# Side-chain swaps in a nanobody against a phage tail assembly protein

The surface this nanobody covers is mostly helical, with a few loop residues and the very end of the chain. It mixes oily methionine, leucine and phenylalanine side chains with charged and polar ones, and it belongs to a phage tail assembly protein from Bacillales.

Target sequence: MSRENTAVTTVEEPVYKLSRPFSFDGTEYTELSLDLDALTGEDMMSCERQLNATTNDVVYVKELSKLYLALVAAKAAKVPVEVIKKLPAKDFSKITMRVQNFLLA

Starting nanobody: QVQLVETGGGLVQPGGSLRLSCTASGFPVNSGLMNWVRQAPGKGLEWLSGITARIDYASYADSVKGRFTISRDNAKNTLYLQMNSLQPDDTAVYFCARLTQIVEGDEGEIQIYWGQGTQVTVSS

The two are predicted to dock like this:
Amino acid sequence: MSRENTAVTTVEEPVYKLSRPFSFDGTEYTELSLDLDALTGEDMMSCERQLNATTNDVVYVKELSKLYLALVAAKAAKVPVEVIKKLPAKDFSKITMRVQNFLLA
Amino acid sequence: QVQLVETGGGLVQPGGSLRLSCTASGFPVNSGLMNWVRQAPGKGLEWLSGITARIDYASYADSVKGRFTISRDNAKNTLYLQMNSLQPDDTAVYFCARLTQIVEGDEGEIQIYWGQGTQVTVSS
């Protein structure tokens, strides 16, 4: 669990176990903690701003964008989005689908 | 049976306002991703706005940001689009749409439910 000395709910552990250990920038990951229920409106606005800064001219349903879903996953897991982007495709697909399910629920 | 019925369209002069309603049946309006989409004459579909249920987050296309406001009334099971400062190029058929994800086994599939649409015409 990341840096959560504050009131972390234990109703549900939102852990995704990676298909294999993954190393990025000197840190080894075996799982990611996707605490989607802790996301705030400010988190969502931050993800939207980052999406807009990355794409030049397309307005679309952002909840269907893999890049947006990766940004949300990174925010929830408290990792750089590069970690999400560089995961094995199988893990990336499952993580982004989990985020999409949350947003469309 | 899932249904979406749009109302509130009509003829309005440039600079005017309209509020569209989308009444939902067969599911609560605070379930799934609710959207407004339009189709201008001879053009493709253009997404305008969406609102999530779980975190209640609304977003807008740049073309309507600041002029249009999406909202919903759970008690009336109705989604709204408040449209201000309308211009002739806002003339279109306006649809509400619900996007959900159906998960079966290890796979997810996006389902889209459409209303019949309501005509908005902005003209002098």

All structures here are computed, and each effect comes from comparing modelled interfaces rather than from measurement. Each mutant is built on and compared with the reference, the best design so far, which is initially the starting nanobody. Swaps are always in the binder, whose binding loops are CDR1, CDR2 and CDR3. Numbering is sequential along each chain and follows no antibody scheme.

## L33→Y + Q101→M

L33 in CDR1 rests against target E63 and L104, while Q101 in CDR3 hydrogen-bonds to target Q100 and N101. What do tyrosine and methionine do in their places?

Prediction: Computed binding goes down sharply, and the mutant has no reliable placement on the target. The tyrosine ring may crowd position 33, though this pair cannot separate the two effects.

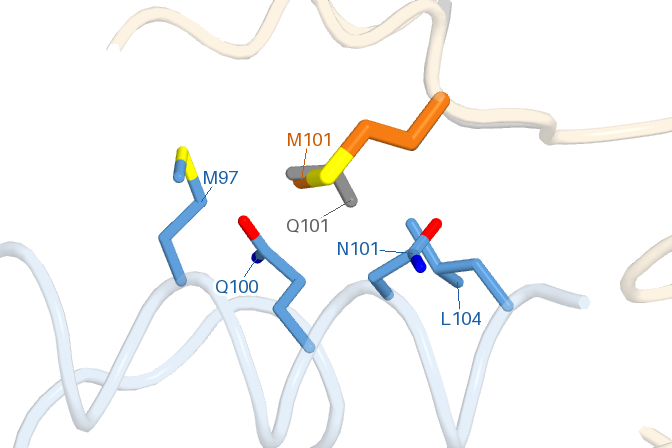
Q101→M beside target M97, Q100, N101 and L104, with the old side chain gray, the new one orange and target residues blue. Throughout, dashed lines are the polar contacts of just the one model drawn; the text counts only contacts that most of the models share.

## R54→Y

R54 in CDR2 forms a salt bridge with target D37 and lies against target F102. How does tyrosine compare?

Prediction: The swap is predicted to impair binding severely, leaving the pose uncertain. With CDR2 as it stands, the loop probably depends on the charge pair, which neutral tyrosine cannot supply.

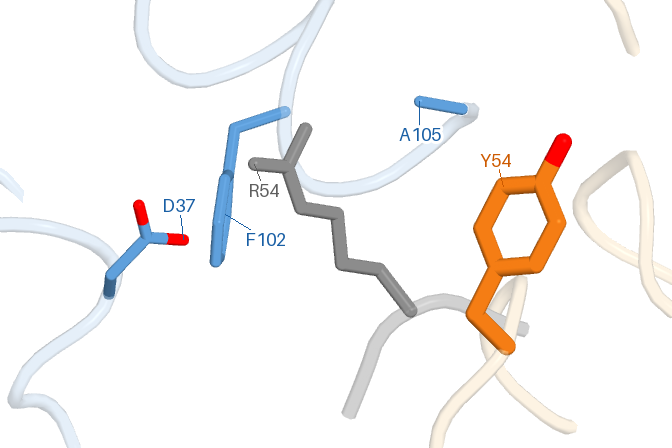
R54→Y, overlaid on the reference pose, with target D37, F102 and A105.

## L33→I + A53→S

L33 contacts target E63 and L104, and A53 in CDR2 grazes target A105. What follows from two conservative swaps?

Prediction: Predicted affinity decreases. I33 keeps both contacts and adds target L103, S53 still grazes A105, and binder L99 gains target L104. These contacts do not explain the decline.

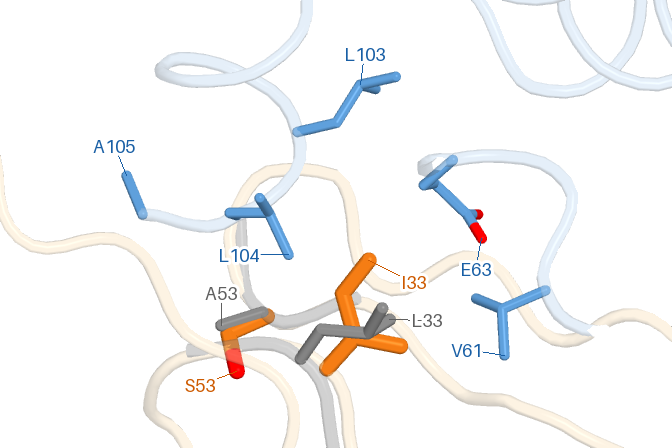
L33→I + A53→S among target V61, E63, L103, L104 and A105.

## L33→F + D56→G

D56 in CDR2 has no lasting target partner. What if it becomes glycine while phenylalanine replaces L33 against target E63 and L104?

Prediction: Computed binding goes far down, and no dependable pose emerges. A second setback with a ring at 33 suggests limited room, although glycine could also loosen CDR2.

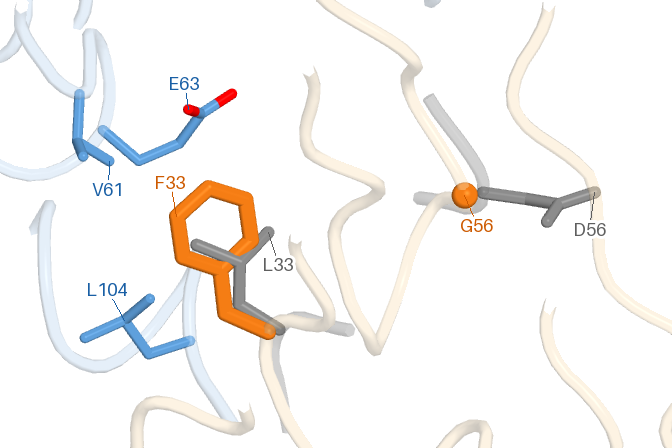
L33→F + D56→G with target V61, E63 and L104.

## Y57→T

Y57 in CDR2 leans on target M44 and hydrogen-bonds to target E48. What happens with threonine, which also carries a hydroxyl?

Prediction: Predicted affinity decreases greatly, with no clear binding position. Threonine is probably too short to reach E48 or to cover M44 as a ring does.

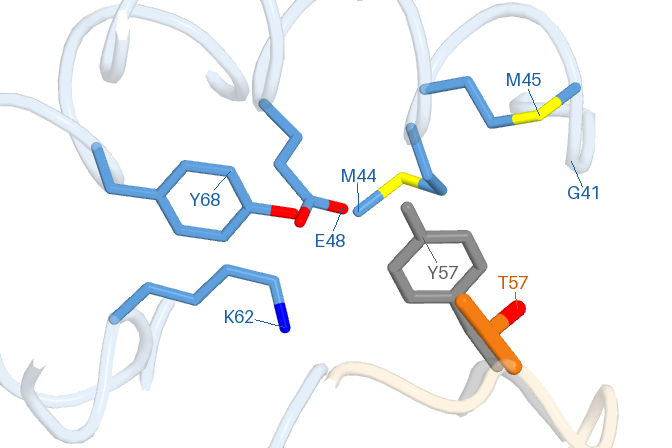
Y57→T, overlaid on the reference pose, near target M44, M45, E48 and K62.

## I55→L + T100→A

I55 in CDR2 nestles against target M44 and F102, and T100 in CDR3 brushes target L104. How do leucine and alanine fare?

Prediction: The pair is predicted to impair binding heavily, and the pose is unresolved. Isoleucine's particular branching may suit this oily patch, or T100 may help shape CDR3.

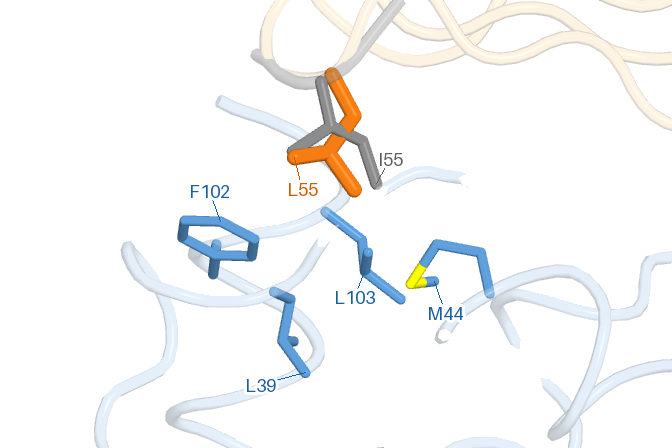
I55→L beside target L39, M44, F102 and L103.

## S59→T + I110→M

S59 in CDR2 hydrogen-bonds to target K62, and I110 in CDR3 sits against target L64. What comes of keeping their chemistry while changing their shapes?

Prediction: Computed binding goes down steeply, without a trustworthy pose. Threonine's extra methyl might disturb the hydrogen bond, or flexible methionine might fit L64 less snugly.

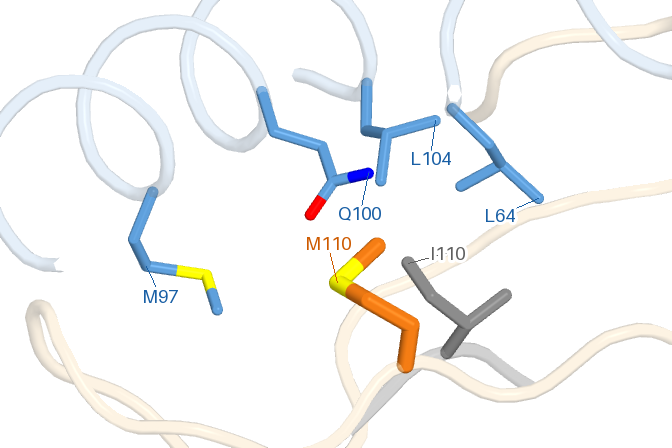
I110→M beside target L64, M97, Q100 and L104.

## S59→R + G108→R

S59 bonds to target K62, while G108 in CDR3 only skims target M97. What is the effect of two arginines?

Prediction: Predicted affinity decreases by a wide margin, and the nanobody finds no settled position. Arginine at 59 would bring positive charge near K62, so repulsion is plausible, as is crowding at either site.

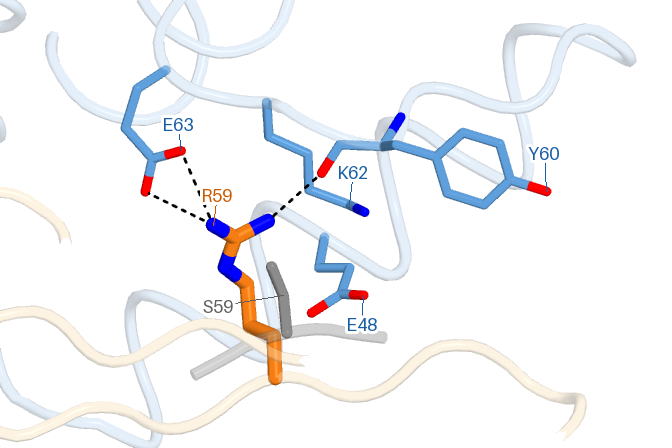
S59→R near target E48, Y60, K62 and E63.

## G32→M + R54→E

G32 in CDR1 lightly touches target L104 and A105, and R54 pairs with target D37 and contacts F102. What happens when the first grows and the second reverses charge?

Prediction: These swaps are predicted to impair binding greatly, with no credible pose. Glutamate probably repels D37, and methionine may not fit beside the target's chain end.

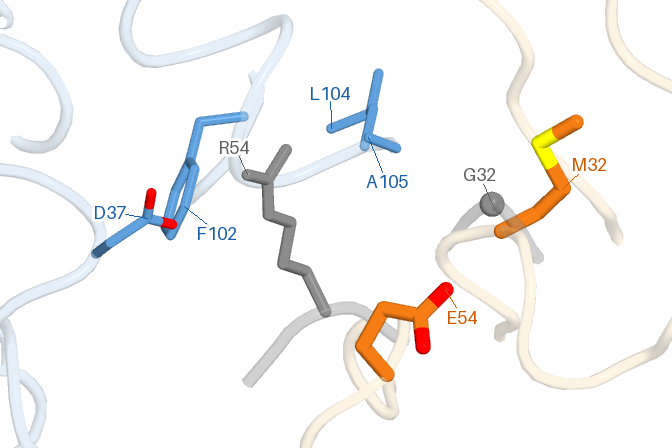
G32→M + R54→E, overlaid on the reference pose, with target D37, F102, L104 and A105.

## G32→W + I110→W

G32 lies just within reach of target L104 and A105, and I110 meets target L64. How does tryptophan do at both sites?

Prediction: Computed binding goes down drastically, and the complex is poorly defined. The largest side chain may overfill either site.

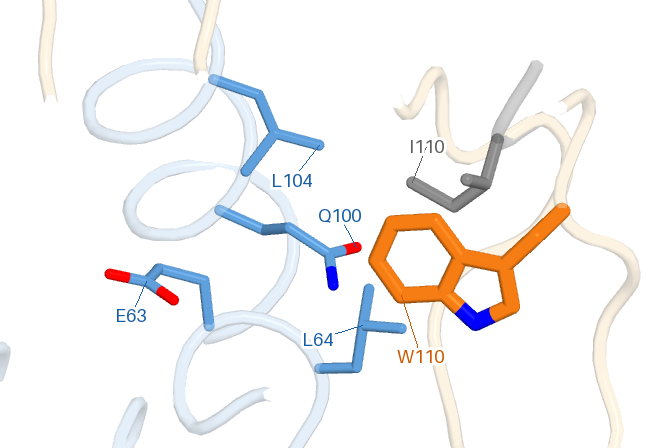
I110→W, overlaid on the reference pose, with target E63, L64, Q100 and L104.

## T52→H + A53→G

In CDR2, T52 makes only glancing contact with target E63 and L103, as A53 does with target A105. What do histidine and glycine change?

Prediction: Computed binding goes up, and this mutant becomes the reference. H52 hydrogen-bonds to E63 and presses against both E63 and L103. G53 still grazes A105, but the backbones of binder G32 and R54 now hydrogen-bond to the A105 backbone, and R54 also rests against that residue. Histidine plausibly fills a half-polar, half-oily gap while glycine lets the loop settle closer, though neither swap is tested alone.

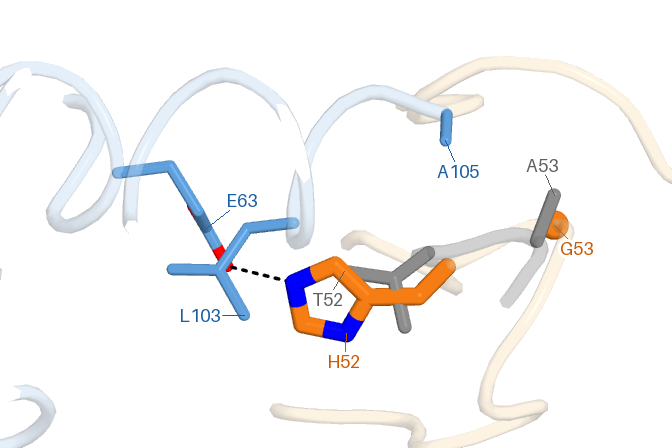
T52→H + A53→G with target E63, L103 and A105.

## G53→Y + R54→L

G53 brushes target A105. In this reference, R54 contacts target F102 and A105 and bonds to the A105 backbone, without a steady salt bridge to D37. What do tyrosine and leucine bring?

Prediction: Predicted affinity decreases sharply, leaving no reliable pose. A ring at 53 could push the loop away from A105, although leucine may share the blame.

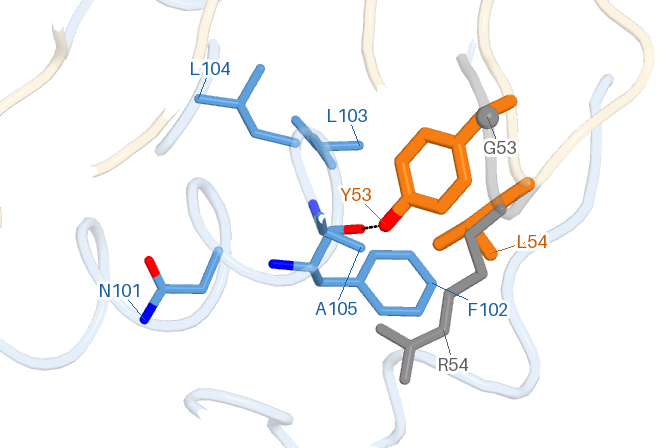
G53→Y + R54→L beside target N101, F102, L103, L104 and A105.

## Q101→M

Binder Q101 hydrogen-bonds to target Q100 and N101 and lies against target N101 and L104. What does methionine do on its own?

Prediction: The swap is predicted to improve binding and is carried forward. M101 gives up the hydrogen bonds but fits against target M97, Q100, N101 and L104. A flexible, nonpolar side chain seems to suit this helical face better than an amide. That casts suspicion on tyrosine in L33→Y + Q101→M, although the reference has changed since then.

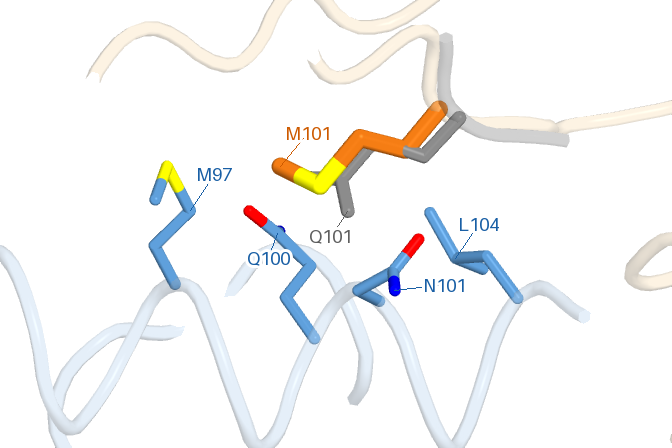
Q101→M among target M97, Q100, N101 and L104.

## N35→I + R54→Y

N35 in CDR1 scarcely reaches target V61, and R54 lies against target F102 and A105, with a backbone bond to the latter. How do isoleucine and tyrosine fare here?

Prediction: Predicted affinity increases, and both swaps join the reference. Y54 keeps those contacts and adds a hydrogen bond to target D37, while I35 remains marginal at V61. Binder Y57 gains packing against target E48, and framework W47 loses its contact with V61.

R54→Y alone is predicted to impair binding severely in the starting nanobody, so context matters. Perhaps the backbone bonds to A105 now hold the loop without a charge pair, but a contribution from I35 cannot be excluded.

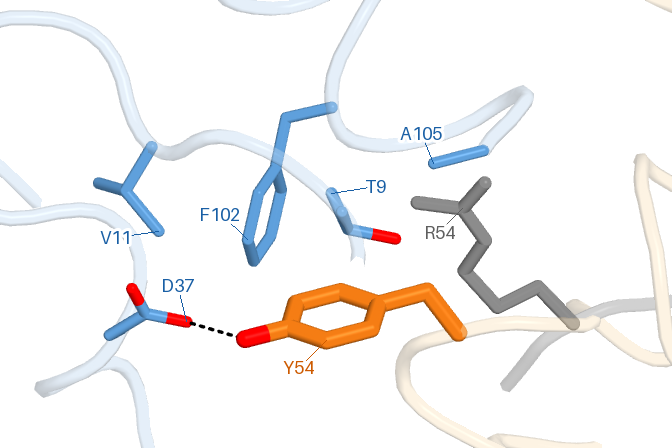
R54→Y with target T9, V11, D37, F102 and A105.

## Y57→W + M101→Y

Y57 covers target M44 and E48 and hydrogen-bonds to E48, while M101 contacts target M97, Q100, N101 and L104. What results from enlarging both?

Prediction: Computed binding goes down. W57 lies on target M44 and M45 but loses E48. Y101 keeps the same four partners, and binder L99 gains target L104. The missing hydrogen bond to E48 is a likely cause, though the swaps are not separated.

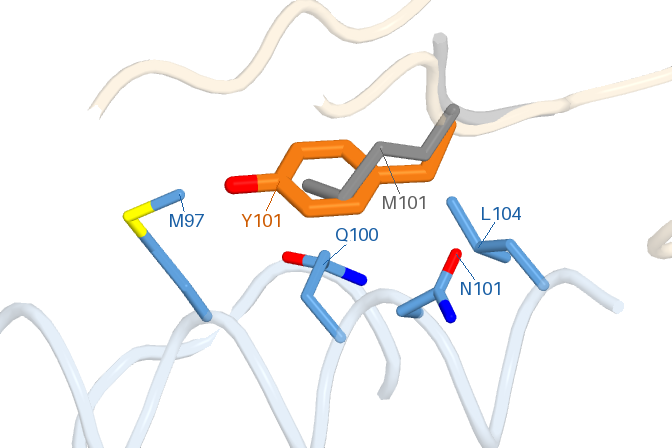
M101→Y beside target M97, Q100, N101 and L104.

## R98→G + L99→Y

In CDR3, R98 has no consistent target contact, and L99 rests on target L64. What happens with glycine and tyrosine?

Prediction: The pair is predicted to impair binding severely, and no firm pose is found. R98 may support the loop's base, or tyrosine may be too bulky beside L64.

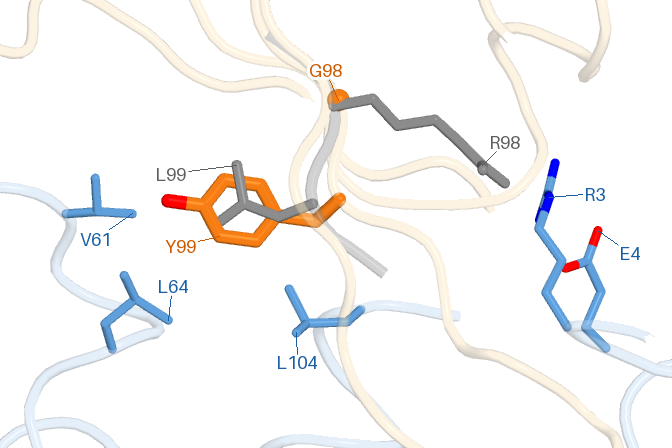
R98→G + L99→Y, overlaid on the reference pose, with target R3, E4, V61, L64 and L104.

## G32→S + T100→F

G32 shares a backbone hydrogen bond with target A105, and T100 just touches target L104. How do serine and phenylalanine compare?

Prediction: Predicted affinity decreases greatly, and the nanobody shifts on the target. S32 merely grazes A105, F100 lies against target R3, and binder Y57 loses its packing against target E48. Serine may disfavor the backbone geometry that glycine allows, or the new ring may displace the binder.

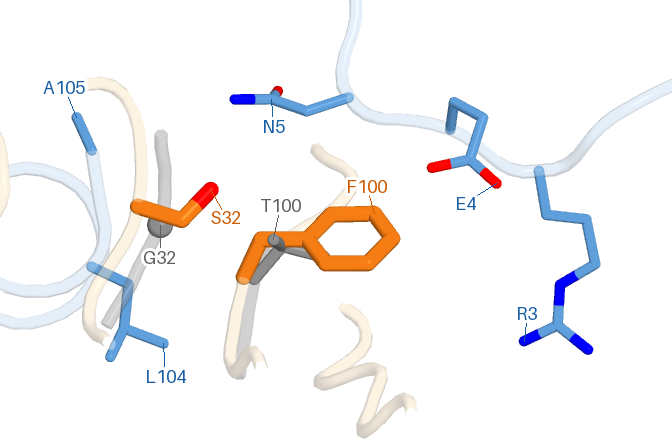
G32→S + T100→F with target R3, E4, N5, L104 and A105.

## T52→H + A53→G + Q101→M + N35→I + R54→Y

The best design overall carries these five swaps. Its computed binding is far above that of the starting nanobody, and its interface is modelled with moderate confidence.

Final nanobody: QVQLVETGGGLVQPGGSLRLSCTASGFPVNSGLMIWVRQAPGKGLEWLSGIHGYIDYASYADSVKGRFTISRDNAKNTLYLQMNSLQPDDTAVYFCARLTMIVEGDEGEIQIYWGQGTQVTVSS

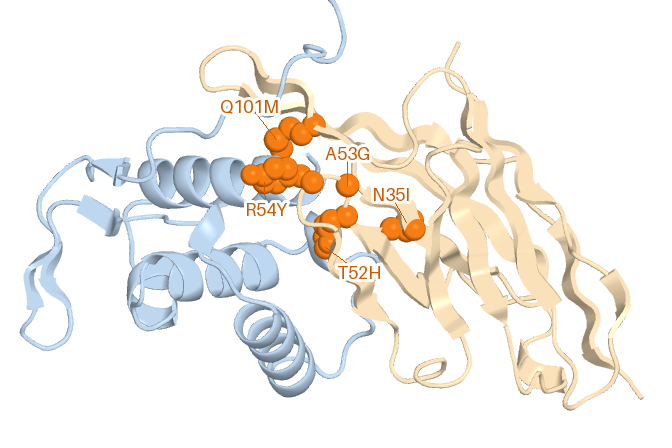
The whole final complex, with the target pale blue, the binder pale orange and side chains that differ from the start as orange spheres.

## What this target wants from a binder

In CDR2, the predictions favor rings that both pack and hydrogen-bond to the target's acidic residues: H52 with target E63, Y54 with target D37, and Y57 with target E48. Y54 is favored only alongside the other retained swaps. Nearby, branched I55 covers target F102 and small, polar S59 bonds to target K62. Glycines at binder 32 and 53 appear to leave room for target A105 to bond with the binder's backbone at 32 and 54.

Elsewhere, the predictions mostly favor nonpolar side chains without rings: L33 against target E63 and L104, L99 and I110 against target L64, and M101 along the target helix from M97 to L104. Framework L45 and W47 against target Y60, binder V103 against target N101, and a salt bridge from binder D106 to target K94 complete the interface, though no swap tests them.

The predictions argue against shortening Y57 or giving up its bond to E48. Less certainly, since the evidence comes from paired swaps, they disfavor any side chain at binder 32, rings at 33, 53, 99, 100 or 110, negative charge at 54, and larger residues at 59.